Sequence changes in an antibody Fv modelled against ribosomal protein eS24

The target was eS24, a protein of the archaeal small ribosomal subunit. The site comprised a strand surface rich in arginines, together with nearby loop residues that included a proline and two leucines.

Target sequence: MEIEVVSERNNPLLRRVELRIRVEHKGKKTPTRDEVREAIAKIKKVQKDRVIVDYLHSEFGWGVSRGYVKIYDTKKDALEIEEEHILIRNGLIEKKEG

Starting Fv sequence: VH: QVQLVQSGAEVKKPGSSVKVSCKASGGSINRTLLSWVRQAPGQGLEWMGWIIPKRGKPNYAQKFQGRVIITADESSNTAYMELNSLKSEDTAVYYCAKDPDYDPKDRYYYGYLYLEIWGQGTMVTVSS VL: DIVLTQTPLSLPVSLGDQASISCRSSQSLDEYDEDEYLHWYLQKPGQSPKLLIYKVSNRASGVPDRFSGSGSGTDFTLKISRVEAEDLGVYFCSQEDNNPRLTFGAGTKLELK

Structure prediction before any mutation:
């Protein structure tokens, strides 16, 4: 897969960088959040546990996906600021159960 | 219900410095970007920079880099803007202004530069 | 840097008129469904600026629904459906870049004919 960062915005109040990405995966299945997190971590030279995929949507029929990715200053910042269901989807915390 | 109250008008000579204060009441300035904006007589608005008061690290407009110092004192709930090496073209009203506080329910909320609450302004006159 | 060009610089109206103010950016403010950080302020005579519209079309708290914002890319518009005396003053658009840093348009003075 090839990832293009189409925009990058600093959010200093929320201690994160916000990315809009385009993922090309022609002839392959839509990548997982974890695969995207690993790729972005490598591109941005940051620890993977700072990288949160908010959404990843496939574009119909073209082998392209659009994503919204947040890179927090630290894992602690992500755990304090980000929504619980997003943290669960990204594997940073486990869903609570009885 | 946060209110921003600024220090009083000042008359300064060229080459001197001015330091304007901006005290918040009715809420803390810690959950916001606090900006300084100036307006010369009969002119438009010019953004000078922002600070995150709790973190103490400012970001300056390129035009003012090297002449402006923006600081904050968390204990007094007050921000400051100091402008050095004053010139006659620095004659202006100086405003402090802040973004909305962080709201986790607003999925599109970003603590950015849409300045919701403004101080009353401080006239700084630079003349010989 | 992004330059915002407002037109007209002066807009004479009668009370009850519809008014339309344009803000054009030197660069597109959108990219692949990205949010557009274009904001509008009103400064009434002798007062501090007041936020009217944030992120193109969202009215700030307490702003009447006769104010609306629209646009995308390079072209943005503030509309007042029926001008009232309290709407007179200077309207500024502003944008924020990705740092973020803020810039303002030169302003549009809404005044009586």
């Amino acid at each position: 897969m090839e990832i293009e960062v189409v925009s990058e915005r600093n959010n200093p109040l929320l201690r994160r960088v916000e990315l809009r990405i385009r993922v090309e995966h022609k002839g392959k299945k839509t990548p997982t959040r974890d695969e995207v997190r690993e790729a972005i971590a490598k591109i941005k030279k940051v620890q993977k546990d700072r990288v949160i995929v908010d959404y990843l949507h496939s574009e119909f029929g073209w082998g392209v996906s659009r994503g919204y990715v947040k890179i927090y200053d630290t894992k602690k910042d992500a755990l304090e600021i980000e929504e619980e269901h997003i943290l669960i989807r990204n594997g940073l915390i486990e869903k609570k159960e009885g | 219900q946060v209110q921003l109250v600024q220090s009083g008008a000042e008359v300064k000579k060229p080459g001197s410095s001015v330091k304007v204060s901006c005290k918040a009441s009715g809420g803390s300035i810690n959950r916001t970007l606090l900006s300084w904006v100036r307006q010369a007589p009969g002119q438009g608005l010019e953004w000078m920079g922002w600070i995150i008061p709790k973190r103490g690290k400012p970001n300056y407009a390129q035009k003012f880099q090297g002449r402006v110092i923006i600081t904050a004192d968390e204990s007094s709930n007050t921000a400051y803007m100091e402008l050095n090496s004053l010139k006659s073209e620095d004659t202006a009203v100086y405003y402090c202004a802040k973004d909305p506080d962080y709201d986790p329910k607003d999925r599109y909320y970003y603590g950015y530069l849409y300045l919701e609450i403004w101080g009353q302004g401080t006239m700084v006159t630079v003349s010989s | 840097d992004i330059v915002l060009t407002q037109t007209p610089l002066s807009l004479p109206v009668s009370l009850g008129d519809q008014a339309s103010i344009s803000c054009r950016s030197s660069q597109s403010l959108d990219e692949y469904d990205e949010d557009e950080y274009l904001h509008w302020y009103l400064q009434k005579p002798g007062q501090s600026p007041k936020l009217l519209i944030y992120k193109v079309s969202n009215r700030a708290s307490g702003v009447p629904d006769r104010f609306s914002g629209s646009g995308s890319g390079t072209d943005f518009t503030l509309k007042i459906s029926r001008v009232e005396a309290e709407d007179l003053g200077v309207y500024f658009c502003s944008q924020e870049d990705n740092n973020p840093r803020l810039t303002f348009g030169a302003g549009t003075k809404l005044e009586l004919k």

All structures and effects described here were obtained by computation, and none was measured experimentally. Residues were numbered sequentially along each chain. Binder residues are labelled heavy or light, and all others belong to the target. Each mutant was built on, and compared with, the best design up to that point, termed the incumbent.

Mutant 1. Heavy R107D with light D33S was set against the starting design, and its predicted binding was far inferior. Heavy R107 in CDR-H3 had formed salt bridges with target D54 and E83, and light D33 in CDR-L1 another with target R66. The mutant could not be placed reliably, so its contacts were unknown. Reversing one charge and removing the other probably forfeited these pairings, although the two effects were not separated. The starting design was retained.

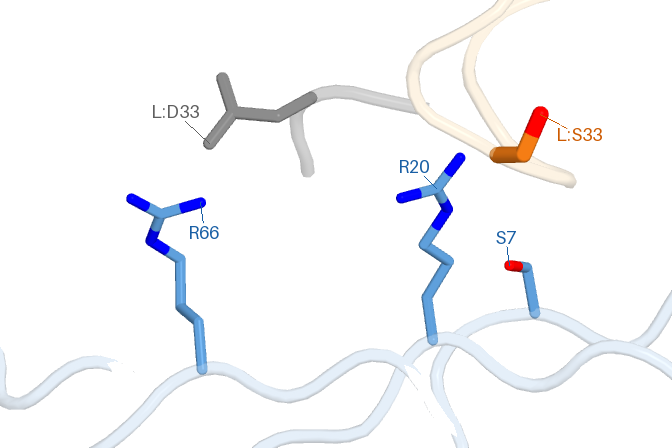
Light D33S laid onto the earlier pose near target S7, R20 and R66, with the old side chain gray, the new one orange and target residues blue. Here and below, any dashes link polar atoms that lie close in one sampled model; the text follows the consensus of the predictions, so the two can differ.

Mutant 2. For heavy R55Y with light Y37R, the interface was predicted to bind better. Heavy R55 in CDR-H2 had rested against target R15, bringing two positive charges together, whereas tyrosine kept the packing and added a hydrogen bond. In CDR-L1, light R37 lay against target R9 as the tyrosine had, but introduced a like-charge pairing of its own. Relief of repulsion at target R15 was a plausible explanation, though neither change was tested alone. Both were carried forward.

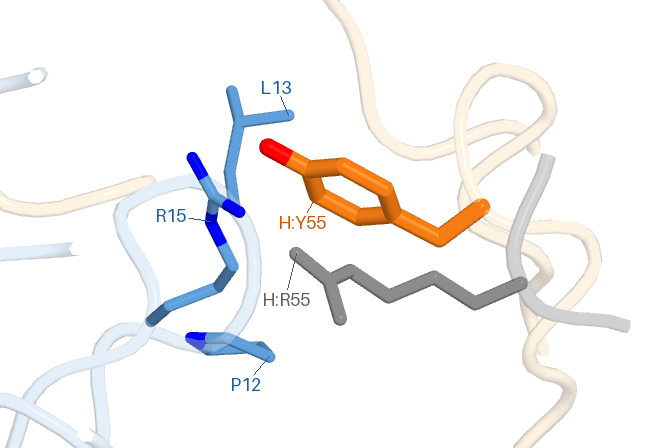
Heavy R55Y beside target P12, L13 and R15.

Mutant 3. Heavy I52F with light E96W amounted to a large loss in predicted binding. Heavy I52 in CDR-H2 had covered target P12 and L13, and light E96 in CDR-L3 had formed a salt bridge with target R9. No dependable model of the complex emerged. Crowding by the larger rings, loss of the salt bridge, or both could have been responsible, and the pair was discarded.

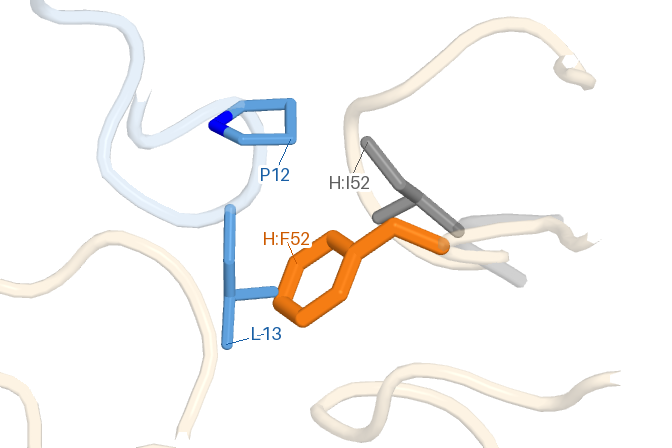
Heavy I52F laid onto the earlier pose, with target P12 and L13.

Mutant 4. Next to the incumbent, heavy Y55K was predicted to bind worse. The tyrosine had packed against and hydrogen-bonded to target R15, while lysine found no lasting partner. A flexible cation was presumably a poor neighbour for arginine, and a new contact between heavy L33 and target P12 did not compensate. The tyrosine stayed.

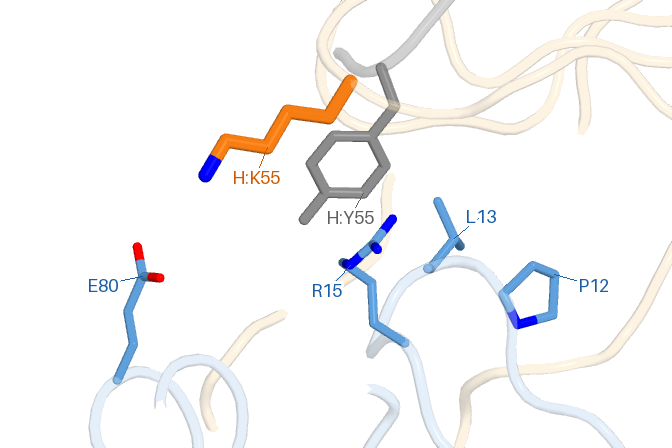
Heavy Y55K with target P12, L13, R15 and E80.

Mutant 5. Light N98Q showed essentially unchanged binding in the model. This CDR-L3 residue kept its packing against target E8 and R9 and its main-chain hydrogen bond with N10, but lost a hydrogen bond to the E8 backbone. Among other rearrangements, light E31 gained a salt bridge to target R9 and heavy R107 lost one to target D54. Gains and losses may have cancelled, and the change was not adopted.

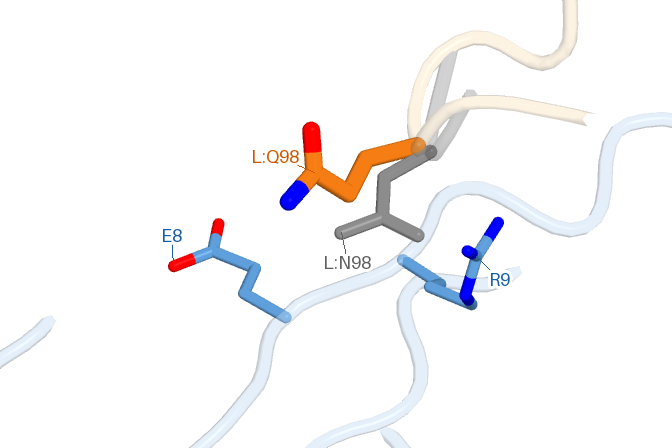
Light N98Q beside target E8 and R9.

Mutant 6. Heavy L33Y with heavy Y109N was predicted to enhance affinity. Heavy L33 in CDR-H1 had only grazed target P12, whereas the larger tyrosine lay against both P12 and L13. Heavy Y109 in CDR-H3 had brushed target N11, L14, R16 and E18, and its replacement made no persistent contact. The pose shifted: heavy Y110 moved from target R9 to L14, and the heavy G111 backbone gained hydrogen bonds to target R9 and N11, while heavy Y102 left target L14 and heavy R107 lost its bridge to target D54. Better coverage of the hydrophobic loop and the new backbone bonds probably outweighed these losses. The two changes were kept together.

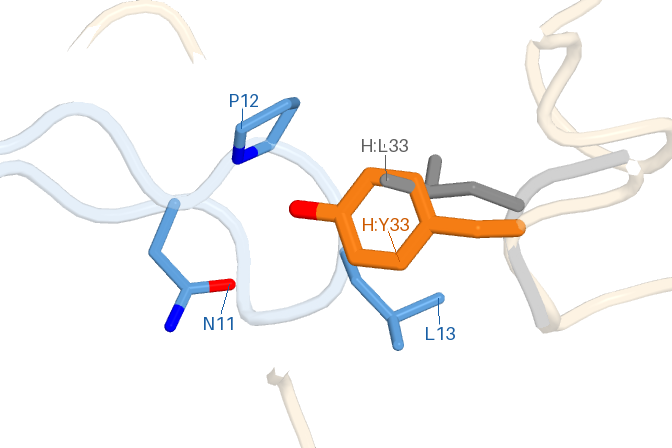
Heavy L33Y with target N11, P12 and L13.

Mutant 7. When light E34G was set against the incumbent, its computed binding was superior. The CDR-L1 glutamate had packed against target R20 and formed a salt bridge with it, whereas glycine scarcely reached that residue. The contacts therefore did not explain the gain. Glycine may have eased the loop's conformation or reduced repulsion within a very acidic stretch. It was carried forward.

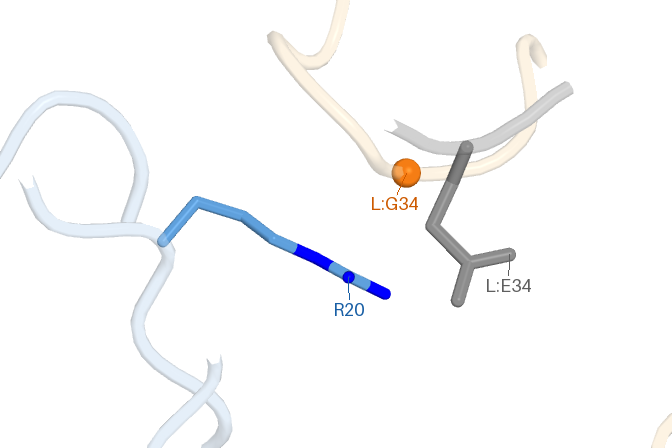
Light E34G beside target R20.

Mutant 8. For light D33E, the interface was predicted to bind worse. The aspartate had fitted against target Y55 and R66, with a hydrogen bond to the former and a salt bridge to the latter. Glutamate held none of these. The heavy R107 bridge to target E83 and the light Y32 contact with target R22 also disappeared. Since charge was conserved, side-chain length appeared to matter, and aspartate was retained.

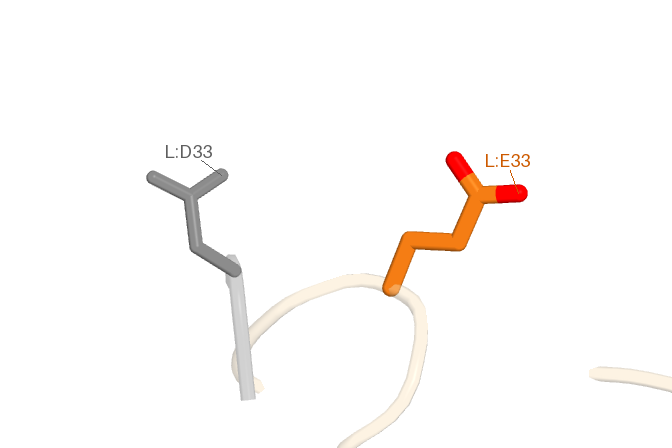
Light D33E, with the old binder laid onto the new pose and no target residue near enough to draw.

Mutant 9. Heavy R31F with light Y32Q was a major setback for predicted binding. In CDR-H1, phenylalanine turned a marginal contact with target L13 into packing, although heavy Y110 lost its own contact with L13. In CDR-L1, light Y32 had spanned target V6, R20, R22 and R66. Glutamine kept only R20 and R66 and added a hydrogen bond to the target G67 backbone. New salt bridges from light D33 and light D35 to target R20 did not rescue the mutant. Loss of the broad aromatic surface was a likely cause, but the heavy-chain change could not be excluded. Neither was kept.

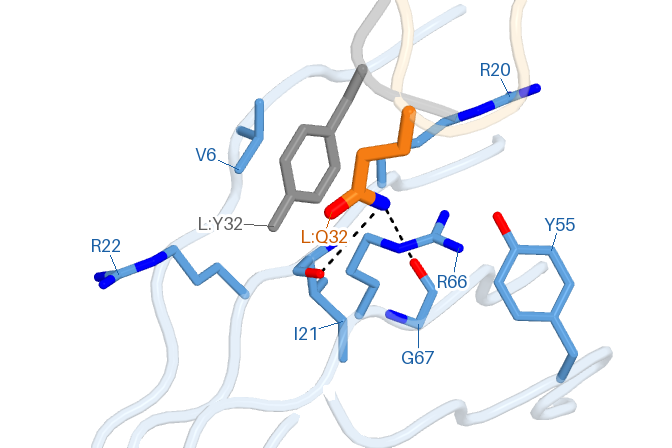
Light Y32Q among target V6, R20, I21, R22, Y55, R66 and G67.

Mutant 10. Relative to the incumbent, heavy Y108M with light P100Y was expected to bind far worse. Heavy position 108 in CDR-H3 had no stable contact before or after. Light P100 in CDR-L3 had rested on target P12, while tyrosine extended across target R9 to P12 and hydrogen-bonded to R9 and N11. Heavy Y33 and heavy Y102 also gained contacts. However, heavy Y110 left target L13, heavy Y112 left target R9, and light N99 lost its backbone hydrogen bond to target N10. The bulky ring may have displaced better interactions than it supplied, and both changes were dropped.

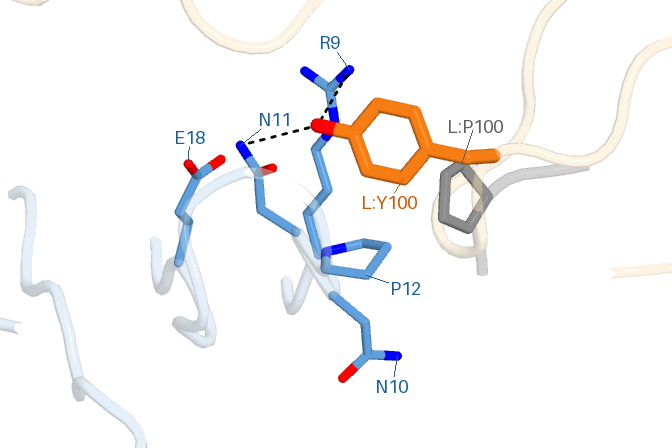
Light P100Y with target R9, N10, N11, P12 and E18.

Mutant 11. Light R37K showed poorer predicted binding. Arginine had packed against target R9 despite their shared charge, whereas lysine remained nearby without packing. Flat guanidinium groups can stack on one another, so lysine plausibly kept the repulsion while losing the contact that offset it. Arginine stayed.

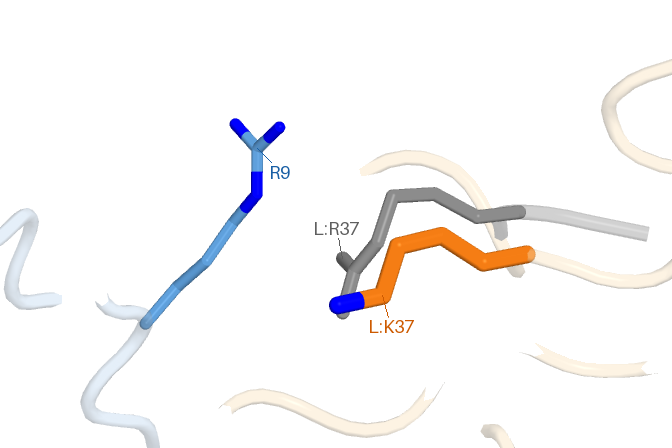
Light R37K beside target R9.

Mutant 12. Heavy Y33F with heavy Y110D was predicted to lower affinity greatly. Heavy Y33 had contacted target L13 in the incumbent, and phenylalanine reached both P12 and L13. Heavy Y110 had covered target L13 and L14, but aspartate made only a backbone hydrogen bond to target N11. Heavy Y102 moved onto L14, and heavy R107 approached the like-charged target R16. Replacing a ring with a charge beside two leucines seemed the likelier cause, though it was not isolated. The incumbent stood.

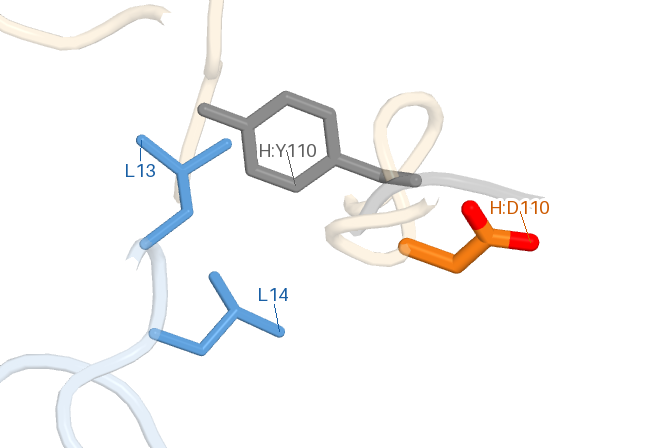
Heavy Y110D with target L13 and L14.

Mutant 13. Heavy Y55F was compared with the incumbent, and its modelled binding was about the same. By this stage the tyrosine packed against target R15 without a hydrogen bond, and phenylalanine did likewise. The ring thus appeared to matter more than the hydroxyl. Tyrosine was left in place.

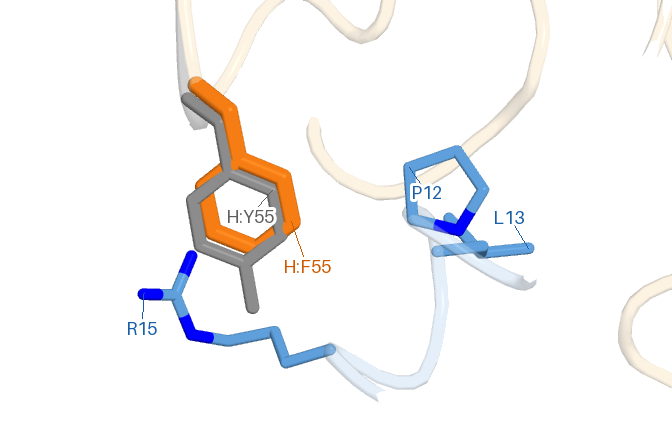
Heavy Y55F near target P12, L13 and R15.

Mutant 14. For heavy R31D with heavy Y33D, the interface was predicted to bind far worse. Heavy R31 had skimmed target L13, and heavy Y33 had packed against it. The mutant adopted a different pose, in which heavy D31 had no consistent partner and heavy D33 formed a salt bridge with target K42, outside the original site. Two carboxylates were probably ill suited to the hydrophobic loop, and neither was adopted.

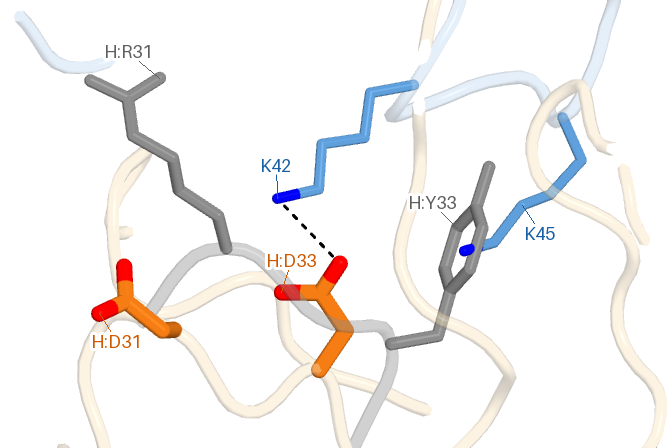
Heavy Y33D and heavy R31D with target K42 and K45, the old binder laid onto the new pose.

Mutant 15. Heavy Y55R with light R37L counted as a loss for predicted binding. Heavy R55 still lay against target R15 but restored the like-charge pairing. Light L37 preserved packing against target R9 while removing the like charge there, and light N98 lost its packing against target E8. The result agreed with the earlier lysine mutant in suggesting that a cation was unfavourable at heavy position 55, although the leucine may also have contributed. Both changes were discarded.

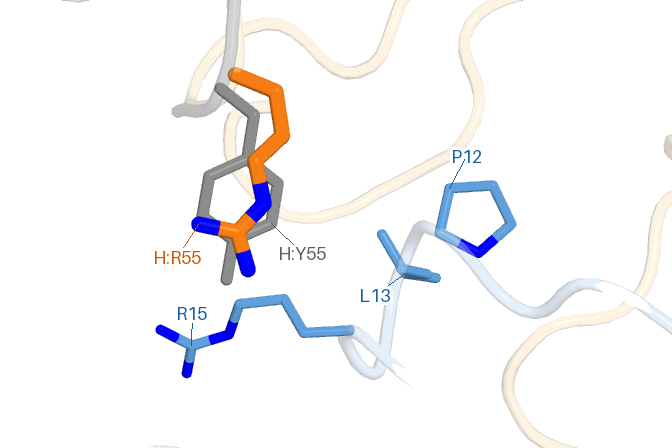
Heavy Y55R beside target P12, L13 and R15.

The best design overall was mutant 7, which carried heavy L33Y, R55Y and Y109N together with light E34G and Y37R. It was predicted to bind far better than the starting Fv, and its interface was modelled with confidence.

Final Fv sequence: VH: QVQLVQSGAEVKKPGSSVKVSCKASGGSINRTYLSWVRQAPGQGLEWMGWIIPKYGKPNYAQKFQGRVIITADESSNTAYMELNSLKSEDTAVYYCAKDPDYDPKDRYNYGYLYLEIWGQGTMVTVSS VL: DIVLTQTPLSLPVSLGDQASISCRSSQSLDEYDGDERLHWYLQKPGQSPKLLIYKVSNRASGVPDRFSGSGSGTDFTLKISRVEAEDLGVYFCSQEDNNPRLTFGAGTKLELK

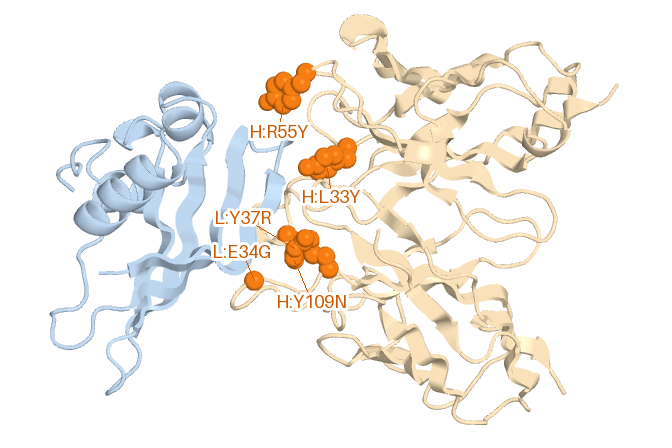
The final complex, with the target pale blue, the binder pale orange and side chains that differ from the start as orange spheres.

Taken together, the predictions favoured nonpolar and aromatic cover for the target P12–L14 loop, supplied by heavy Y33, W50, I52 and Y110 and by light P100. They also favoured an uncharged ring, tyrosine or phenylalanine, at heavy position 55 against target R15. Target R9 was held by an acid at light E96, packing from light R37 and heavy Y112, and the heavy G111 backbone, while light N98 and light N99 hydrogen-bonded along the same strand. The remaining anchors were a broad ring at light Y32, a short acid at light D33 facing target R66, and a base at heavy R107 facing target E83. Glycine was preferred to glutamate at light position 34.

The predictions disfavoured a cation at heavy position 55, and even the conservative changes light D33E and light R37K. On the less direct evidence of paired changes, they also argued against acids facing the hydrophobic loop, loss of the light Y32 ring, and bulky aromatics in place of heavy I52, light E96 or light P100.